The nanobody covered a surface made mostly of β-strands on its target, a DUF1934 domain-containing protein from Mycoplasmatota. Many of the side chains there were hydrophobic, with glutamates and other polar residues among them and in the adjoining loops. All the structures and binding outcomes below came from computation, and none was measured.

Target sequence: MKINFKSTILAQNTDEPNVIQFTAEVEKTSNEEYQVYDFREPSENIRNRIEISHDQKRINIFAGTVYVELLWQQEAHFTLSVTGPENQLIEMPITSVWNKKEFSENKYSFEYELFAPNGLEQMKLGDYHIVLTIEE

Starting nanobody: QVKLEESGGGLVQAGRSLRLSCAASEHLSKFLTMGWFRQAPGKERESVAVIIIWNDSTSYADSVKGRFTISRDNAKKTLYLQMNSLKPEDTAVYYCAAKGFDVTGERSWGQGTQVTVSS

Folding the sequences together gives this model.
């Protein structure tokens, strides 16, 4: 079983998107809450796990130390960790906004925005588009 | 792929200053963090300073705190490390690194610039 993964990221204040696309072997599993896809990014063998709730209103994305939480038509609040000097973790609150999806039997297309605090304001980090295509 | 190119290294007397530059092939807003790492002979690479791009929050290793300053210039796509009051123990190859928001989680690395501090 294979997954085609495409990520298009337009960072705030940039005019050229970053596009990553690959095909990988995928393990498809399911639990009470989620349809689960486990795969490895092939260039650096980084573990990826994508959890899609059965009602398709929640998505959790894990890639190495990166974590993103998406709630359909709601803000999701989660923590992103960055390693600083002397292996200190710098934890940052992140807000996601997810209002666009197109799901079919073997294809998940979703678009979201991320925000982070900057002083008393929220700053947009970028626009994110992920397309997952499952191939038997 | 993002390319990072360090410059500004060299031989300098203890107590003097040096400014390192890192030119990026992409707008800095593409990155979550940028930072400087160093590797002395026979030692592991260590993080020296990190900047969080969207809010300019910084973090430093204790050994350089108060002497080194990380900064950036978005228009020039350049990261800086101002190194003041240099000590012989600051002698190392200095590397620029950047980490994006992509789901791969990998860092981009420069090729490094040598800094040598003489007594």

Numbering runs sequentially along each chain and follows no antibody scheme. At the start, the binder's Leu32 and Thr33 (CDR1) and Ile52 and Trp54 (CDR2) lay against a target patch that included Val82, Met92 and Leu125. CDR3, from Phe101 to Glu106, reached across the target's Tyr128, Ile9, Ile20 and Glu41. Each mutant was built on the best design so far, the incumbent, and compared with it. Edited positions always belong to the binder.

## Mutant 1: position 59

First came arginine in place of Ser59, in CDR2. The predicted call was no real change in binding. Serine had only grazed the target's Pro85 and Ile90, whereas the longer arginine rested against both. That extra contact apparently counted for little, and the starting design stayed the incumbent.

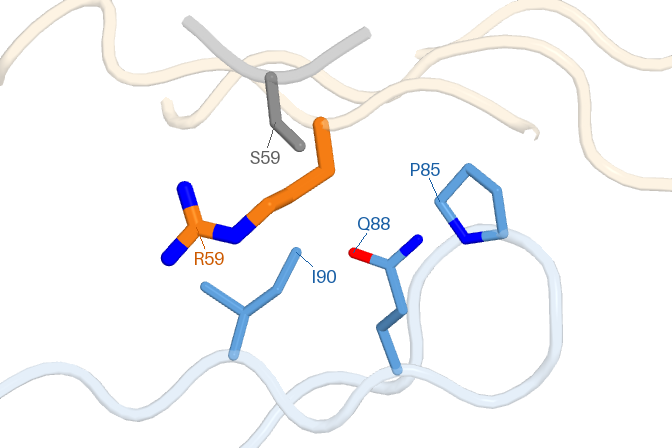
Arginine in place of Ser59 near the target's Pro85, Gln88 and Ile90, with the old side chain gray, the new one orange and target residues blue. Here and below, any dashes link polar atoms that lie close in one sampled model; the text follows the consensus of the predictions, so the two can differ.

## Mutant 2: positions 33 and 52

Arginine in place of Thr33 and leucine in place of Ile52, when put into the incumbent, shifted predicted binding sharply for the worse. Thr33 had lain against the target's Val82, and Ile52 against its Met92. The mutant could not be placed reliably on the target, so there were no new contacts to read. A long, charged side chain may have suited this hydrophobic patch poorly, but leucine's different branching could also have mattered. Both edits were dropped.

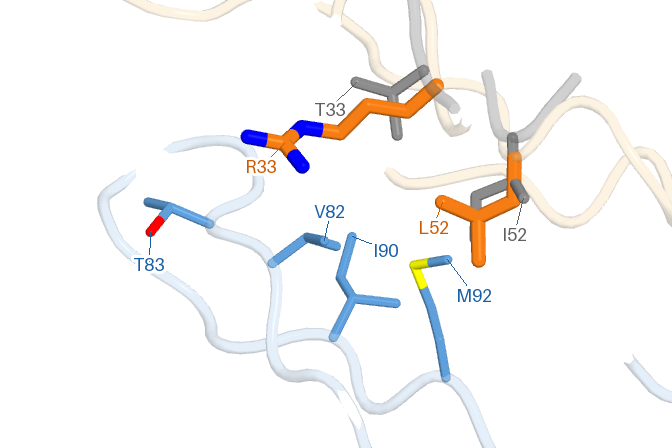
Leucine in place of Ile52 and arginine in place of Thr33, with the target's Val82, Thr83, Ile90 and Met92.

## Mutant 3: positions 55 and 107

The variant with serine in place of Asn55 (CDR2) and threonine in place of Arg107 (CDR3) brought no predicted gain or loss. Neither residue at 55 kept a steady hold on the target, and threonine gave up only Arg107's faint contact with the target's Thr83. Both positions seemed peripheral in this design. A few contacts appeared elsewhere, including a hydrogen bond from the binder's Lys99 to the target's Thr65, but the incumbent stayed.

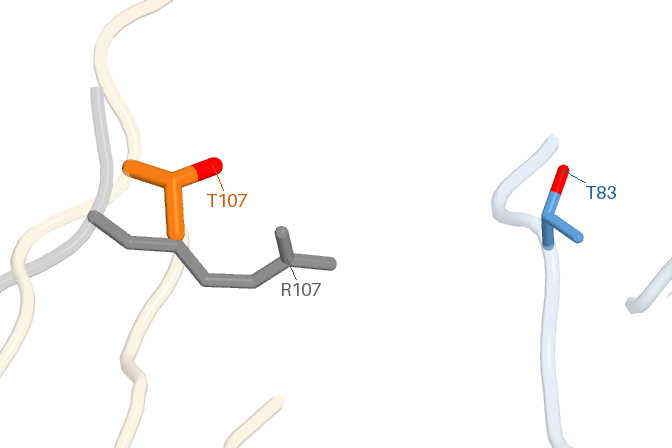
Threonine in place of Arg107, with the target's Thr83.

## Mutant 4: position 33

It would seem that serine in place of Thr33 left predicted affinity about where it was. Without threonine's methyl group, the residue only brushed the target's Val82, while the binder's Ile52 picked up contact with that valine. This may have made up for the loss. Thr33 was retained.

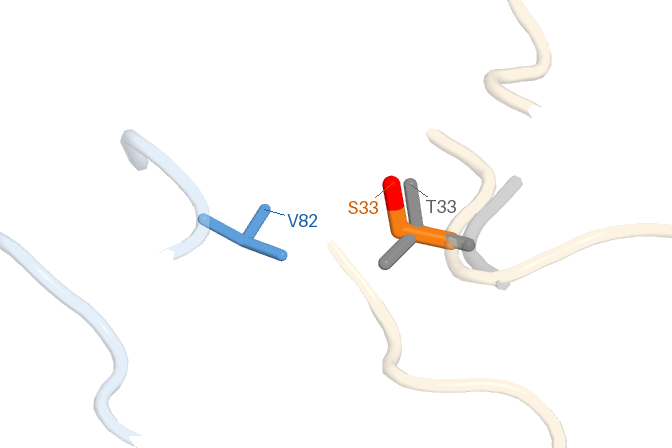
Serine in place of Thr33, with the target's Val82.

## Mutant 5: positions 52 and 102

Next were tyrosine in place of Ile52 and valine in place of Asp102, in CDR3. The predicted call was a large loss of binding. Ile52 had met the target's Met92, and Asp102 its Ile9 and Ile20, but no trustworthy arrangement of the mutant complex emerged. Both mutants that altered Ile52 had now fared badly, suggesting a tight fit there, although each carried a second edit that could have been responsible. Neither edit was kept.

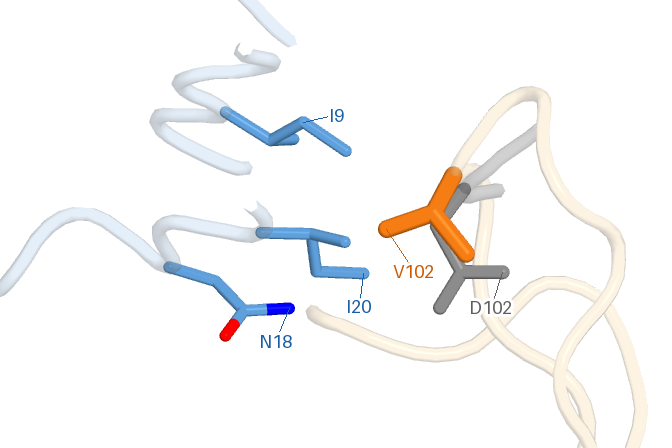
Valine in place of Asp102, with the target's Ile9, Asn18 and Ile20.

## Mutant 6: positions 59 and 106

Glycine in place of Ser59 and methionine in place of Glu106, added to the incumbent, left modelled binding essentially unchanged. Glu106 had sat close to the like charge of the target's Glu41. Methionine removed that pairing and lay along the target's Glu41, Glu44 and Ile46, while glycine kept just a trace of contact with its Pro85. Relieving the repulsion was evidently not enough in this combination, and the incumbent stood.

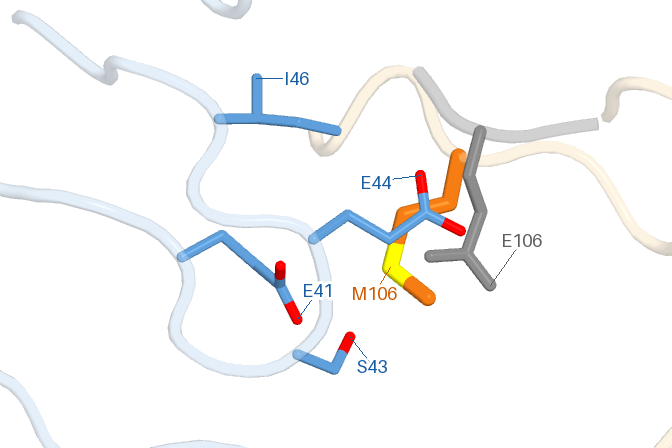
Methionine in place of Glu106, with the target's Glu41, Ser43, Glu44 and Ile46.

## Mutant 7: positions 101 and 106

The variant with leucine in place of Phe101 and arginine in place of Glu106 was a keeper, predicted to bind better. Arginine turned the like-charge pairing with the target's Glu41 into a salt bridge and also leaned on its Ile20. Leucine kept phenylalanine's contacts with the target's Leu125 and Tyr128, reached its Ala11, and formed a backbone hydrogen bond to Tyr128.

The charge reversal was an attractive explanation, but the edits arrived together and either could have contributed. Both entered the incumbent.

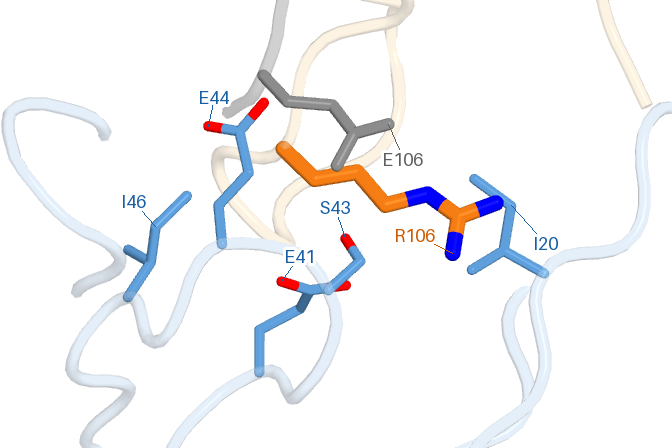
Arginine in place of Glu106, with the target's Ile20, Glu41, Ser43, Glu44 and Ile46.

## Mutant 8: position 105

It would seem that proline in place of Gly105, in CDR3, raised predicted affinity. Glycine had skimmed the target's Glu44, Ile46, Ala63 and Val66, whereas the proline ring settled against Ile46. Proline also restricts the backbone, so it may have held the loop in a useful shape. The gain came despite some lost contacts, including that between the binder's Val103 and the target's Ile61. Pro105 was carried forward.

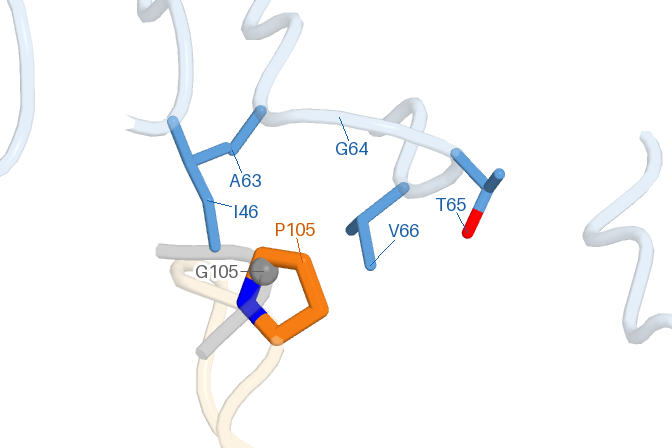
Proline in place of Gly105, with the target's Ile46, Ala63, Gly64, Thr65 and Val66.

## Mutant 9: position 55

Then came leucine in place of Asn55. The predicted call was weaker binding. In the current incumbent, Asn55 rested against the target's Asn118. Leucine lost that contact and hardly reached the target's Pro117, and the binder's neighbouring Trp54 lost its hydrogen bond to the Pro117 backbone. Since serine had been tolerated in an earlier pair, this edge of the interface may have preferred a small polar residue. Asn55 stayed.

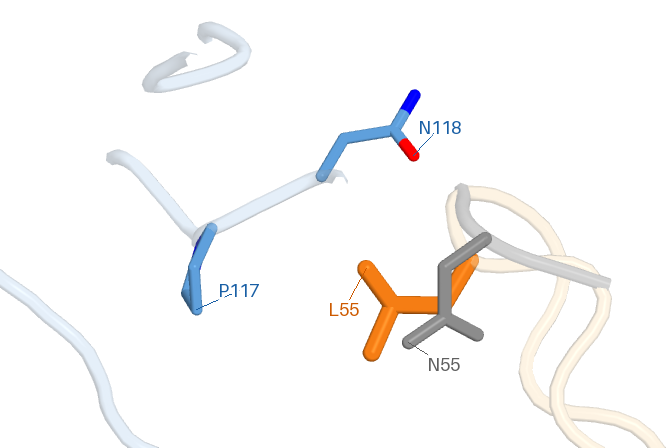
Leucine in place of Asn55, with the target's Pro117 and Asn118.

## Mutant 10: positions 29 and 104

Leucine in place of Ser29 (CDR1) and isoleucine in place of Thr104 (CDR3), once in the incumbent, shifted predicted binding favorably. Threonine had made only glancing contact with the target's Ala63. Isoleucine nestled among the target's Phe5, Phe22, Glu41 and Asn48, giving the aromatic rings a hydrophobic partner.

Leu29 gave up serine's hydrogen bond to the backbone of the target's Gln12 and lay loosely along the stretch from Ala11 to Thr14. The contacts therefore pointed to Ile104 as the likelier source of the gain, though it was never tested alone. Both edits were kept.

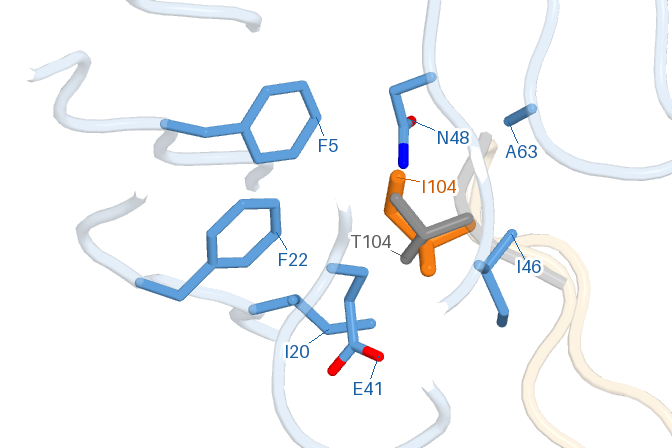
Isoleucine in place of Thr104, with the target's Phe5, Ile20, Phe22, Glu41, Ile46, Asn48 and Ala63.

## Mutant 11: positions 30 and 106

The variant with threonine in place of Lys30 (CDR1) and valine in place of Arg106 was one to drop, predicted to bind far worse. Lys30 had lain against the target's Thr14 and Asn18, hydrogen bonding to Asn18 and to the backbone of Glu16. Arg106 had contacted the target's Ile20 and Glu44 and held the salt bridge to Glu41.

The shorter replacements kept only faint contacts, and the binder's Leu101 also lost its backbone hydrogen bond to the target's Tyr128. Losing polar anchors in both loops probably explained the size of the fall, though the share of each was unknown.

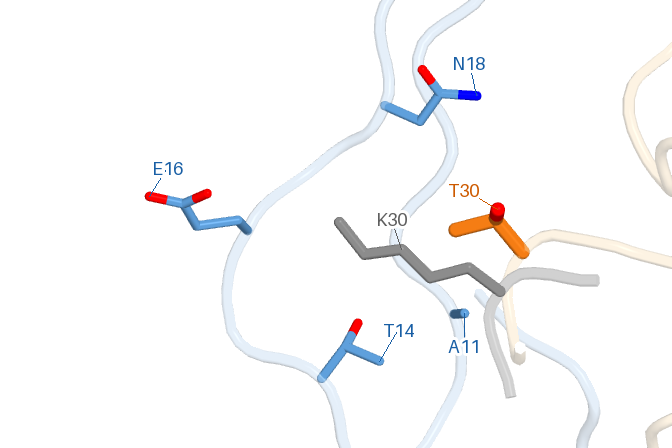
Threonine in place of Lys30, with the target's Ala11, Thr14, Glu16 and Asn18.

## Mutant 12: positions 59 and 106

It would seem that asparagine in place of Ser59, together with methionine in place of Arg106, lowered predicted affinity. Ser59 by now formed a hydrogen bond to the target's Gln88, which asparagine lost while still meeting Ile90. Methionine had no lasting contact with the target, so the Glu41 salt bridge was gone. Length without charge appeared a poor substitute for arginine, although the edit at 59 and a looser grip by the binder's Lys30 clouded the comparison. The incumbent was unchanged.

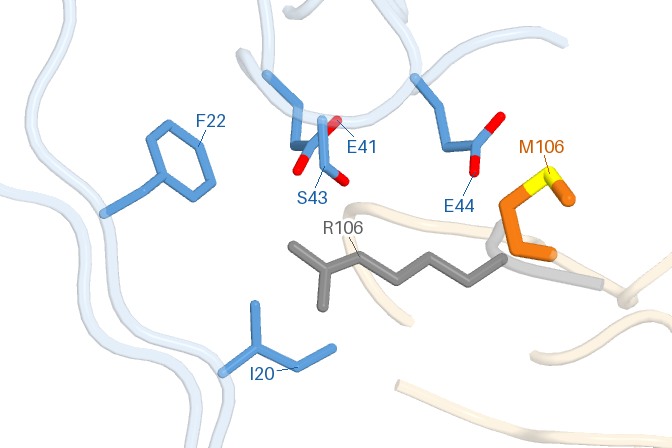
Methionine in place of Arg106, with the target's Ile20, Phe22, Glu41, Ser43 and Glu44.

## Mutant 13: position 105

Tryptophan in place of Pro105 was examined alone. The predicted call was reduced binding. Proline now sat against the target's Val66, and tryptophan kept that contact while extending to Leu80 and Leu114. However, the binder's Val103 came away from the target's Ile61, and Arg106 from the target's Ile20. The bulky ring probably displaced its neighbours, or the loop missed proline's stiffness. Pro105 remained.

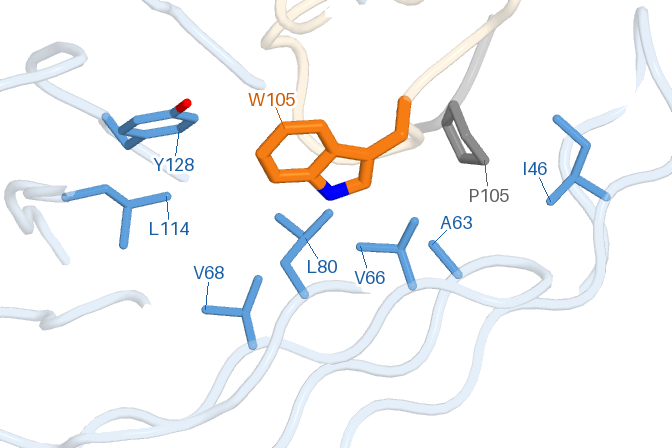
Tryptophan in place of Pro105, with the target's Ile46, Ala63, Val66, Val68, Leu80, Leu114 and Tyr128.

## Mutant 14: position 59

Lysine in place of Ser59, when introduced into the incumbent, left predicted binding much as it was. Lysine stayed against the target's Ile90 but made no hydrogen bond to Gln88. That bond thus looked dispensable, which made the loss of Arg106 the stronger suspect in mutant 12. Ser59 was retained.

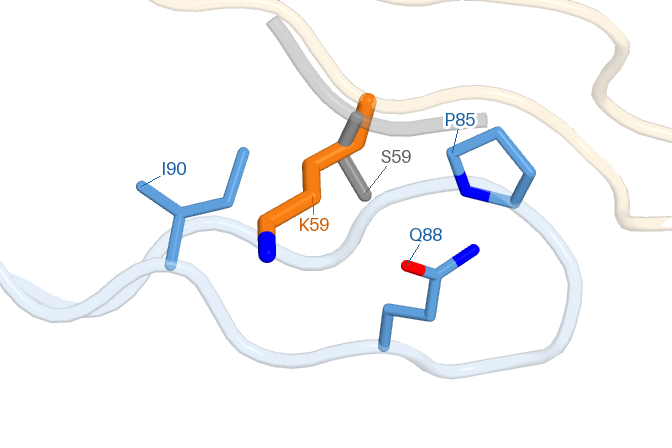
Lysine in place of Ser59, with the target's Pro85, Gln88 and Ile90.

## Mutant 15: positions 59 and 105

The variant with isoleucine in place of Ser59 and tyrosine in place of Pro105 was predicted to bind worse and was dropped. Isoleucine traded the hydrogen bond to the target's Gln88 for contact with Pro85, while the binder's Val50 lost Pro85 and its Asp62 lost contact with the target's Glu86. Tyrosine left the target's Val66 for Ile20, Glu41 and Ile46, the area beside Arg106. The result agreed with the tryptophan mutant in suggesting that large rings fitted poorly at 105, but Ile59 could have shared the blame.

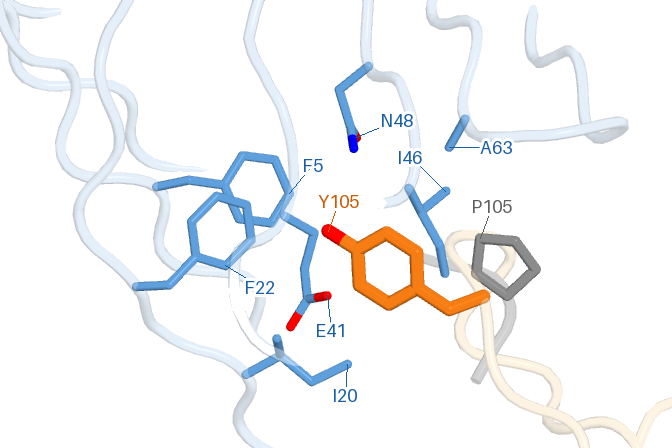
Tyrosine in place of Pro105, with the target's Phe5, Ile20, Phe22, Glu41, Ile46, Asn48 and Ala63.

## Mutant 16: positions 105 and 106

It would seem that glycine in place of Pro105 and glutamate in place of Arg106, both returns to the starting residues, left predicted affinity lower. Glycine lost the target's Val66 and scarcely met Ile46. Glutamate lost the Glu41 salt bridge and the Ile20 contact, and lay only loosely by the target's Glu44 and Ile46. This supported the value of the proline and arginine as a pair, and both stayed.

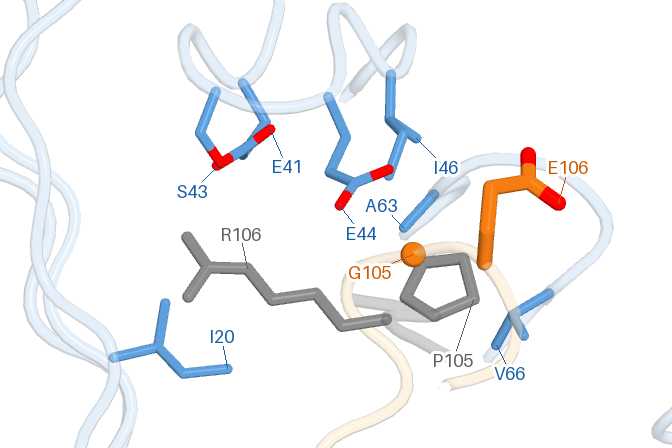
Glutamate in place of Arg106 and glycine in place of Pro105, with the target's Ile20, Glu41, Ser43, Glu44, Ile46, Ala63 and Val66.

## What the predictions favored

The best design overall was mutant 10, which differed from the start by Leu29, Leu101, Ile104, Pro105 and Arg106. It was predicted to bind far better than the starting nanobody, and its interface was modelled with confidence.

Final sequence: QVKLEESGGGLVQAGRSLRLSCAASEHLLKFLTMGWFRQAPGKERESVAVIIIWNDSTSYADSVKGRFTISRDNAKKTLYLQMNSLKPEDTAVYYCAAKGLDVIPRRSWGQGTQVTVSS

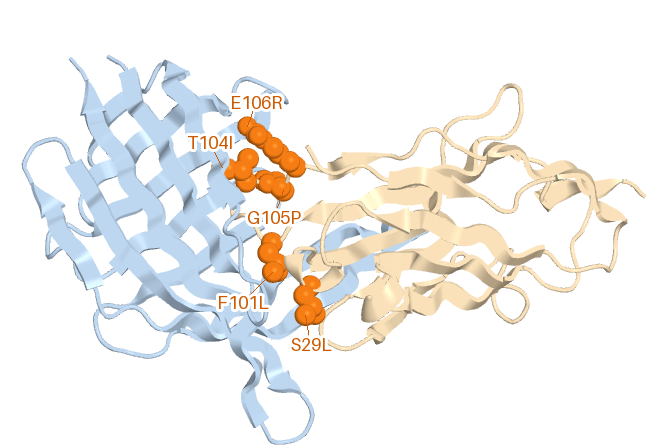
The whole final complex, with the target pale blue, the binder pale orange and the side chains that differ from the start as orange spheres.

The predictions favored a CDR3 matched to the target's mix of hydrophobic and acidic residues. That meant a long, positive side chain at 106 for the target's Glu41, a compact proline at 105 by its Val66, and a branched hydrophobic residue at 104 against its Phe5 and Phe22. Leu101 added a backbone hydrogen bond to the target's Tyr128, while Asp102 hydrogen bonded to its Ser7 and Val103 met its Ile61. Of the retained edits, only the proline had shown a gain on its own.

Outside CDR3, the favored design kept Lys30 for hydrogen bonds to the target's Asn18 and the Glu16 backbone. Leu32, Thr33, Val50, Ile52 and Trp54 supplied largely nonpolar contact across the target's Leu80, Val82, Ile90, Met92 and Leu125. Position 59 accepted several side chains without predicted benefit.

The clearest things to avoid were tryptophan at 105 and leucine at 55. Paired edits also argued, less directly, against tyrosine at 105, shortening Lys30, disturbing Ile52 or its partners Thr33 and Asp102 with the replacements paired here, and leaving the target's Glu41 without a positive charge to meet it.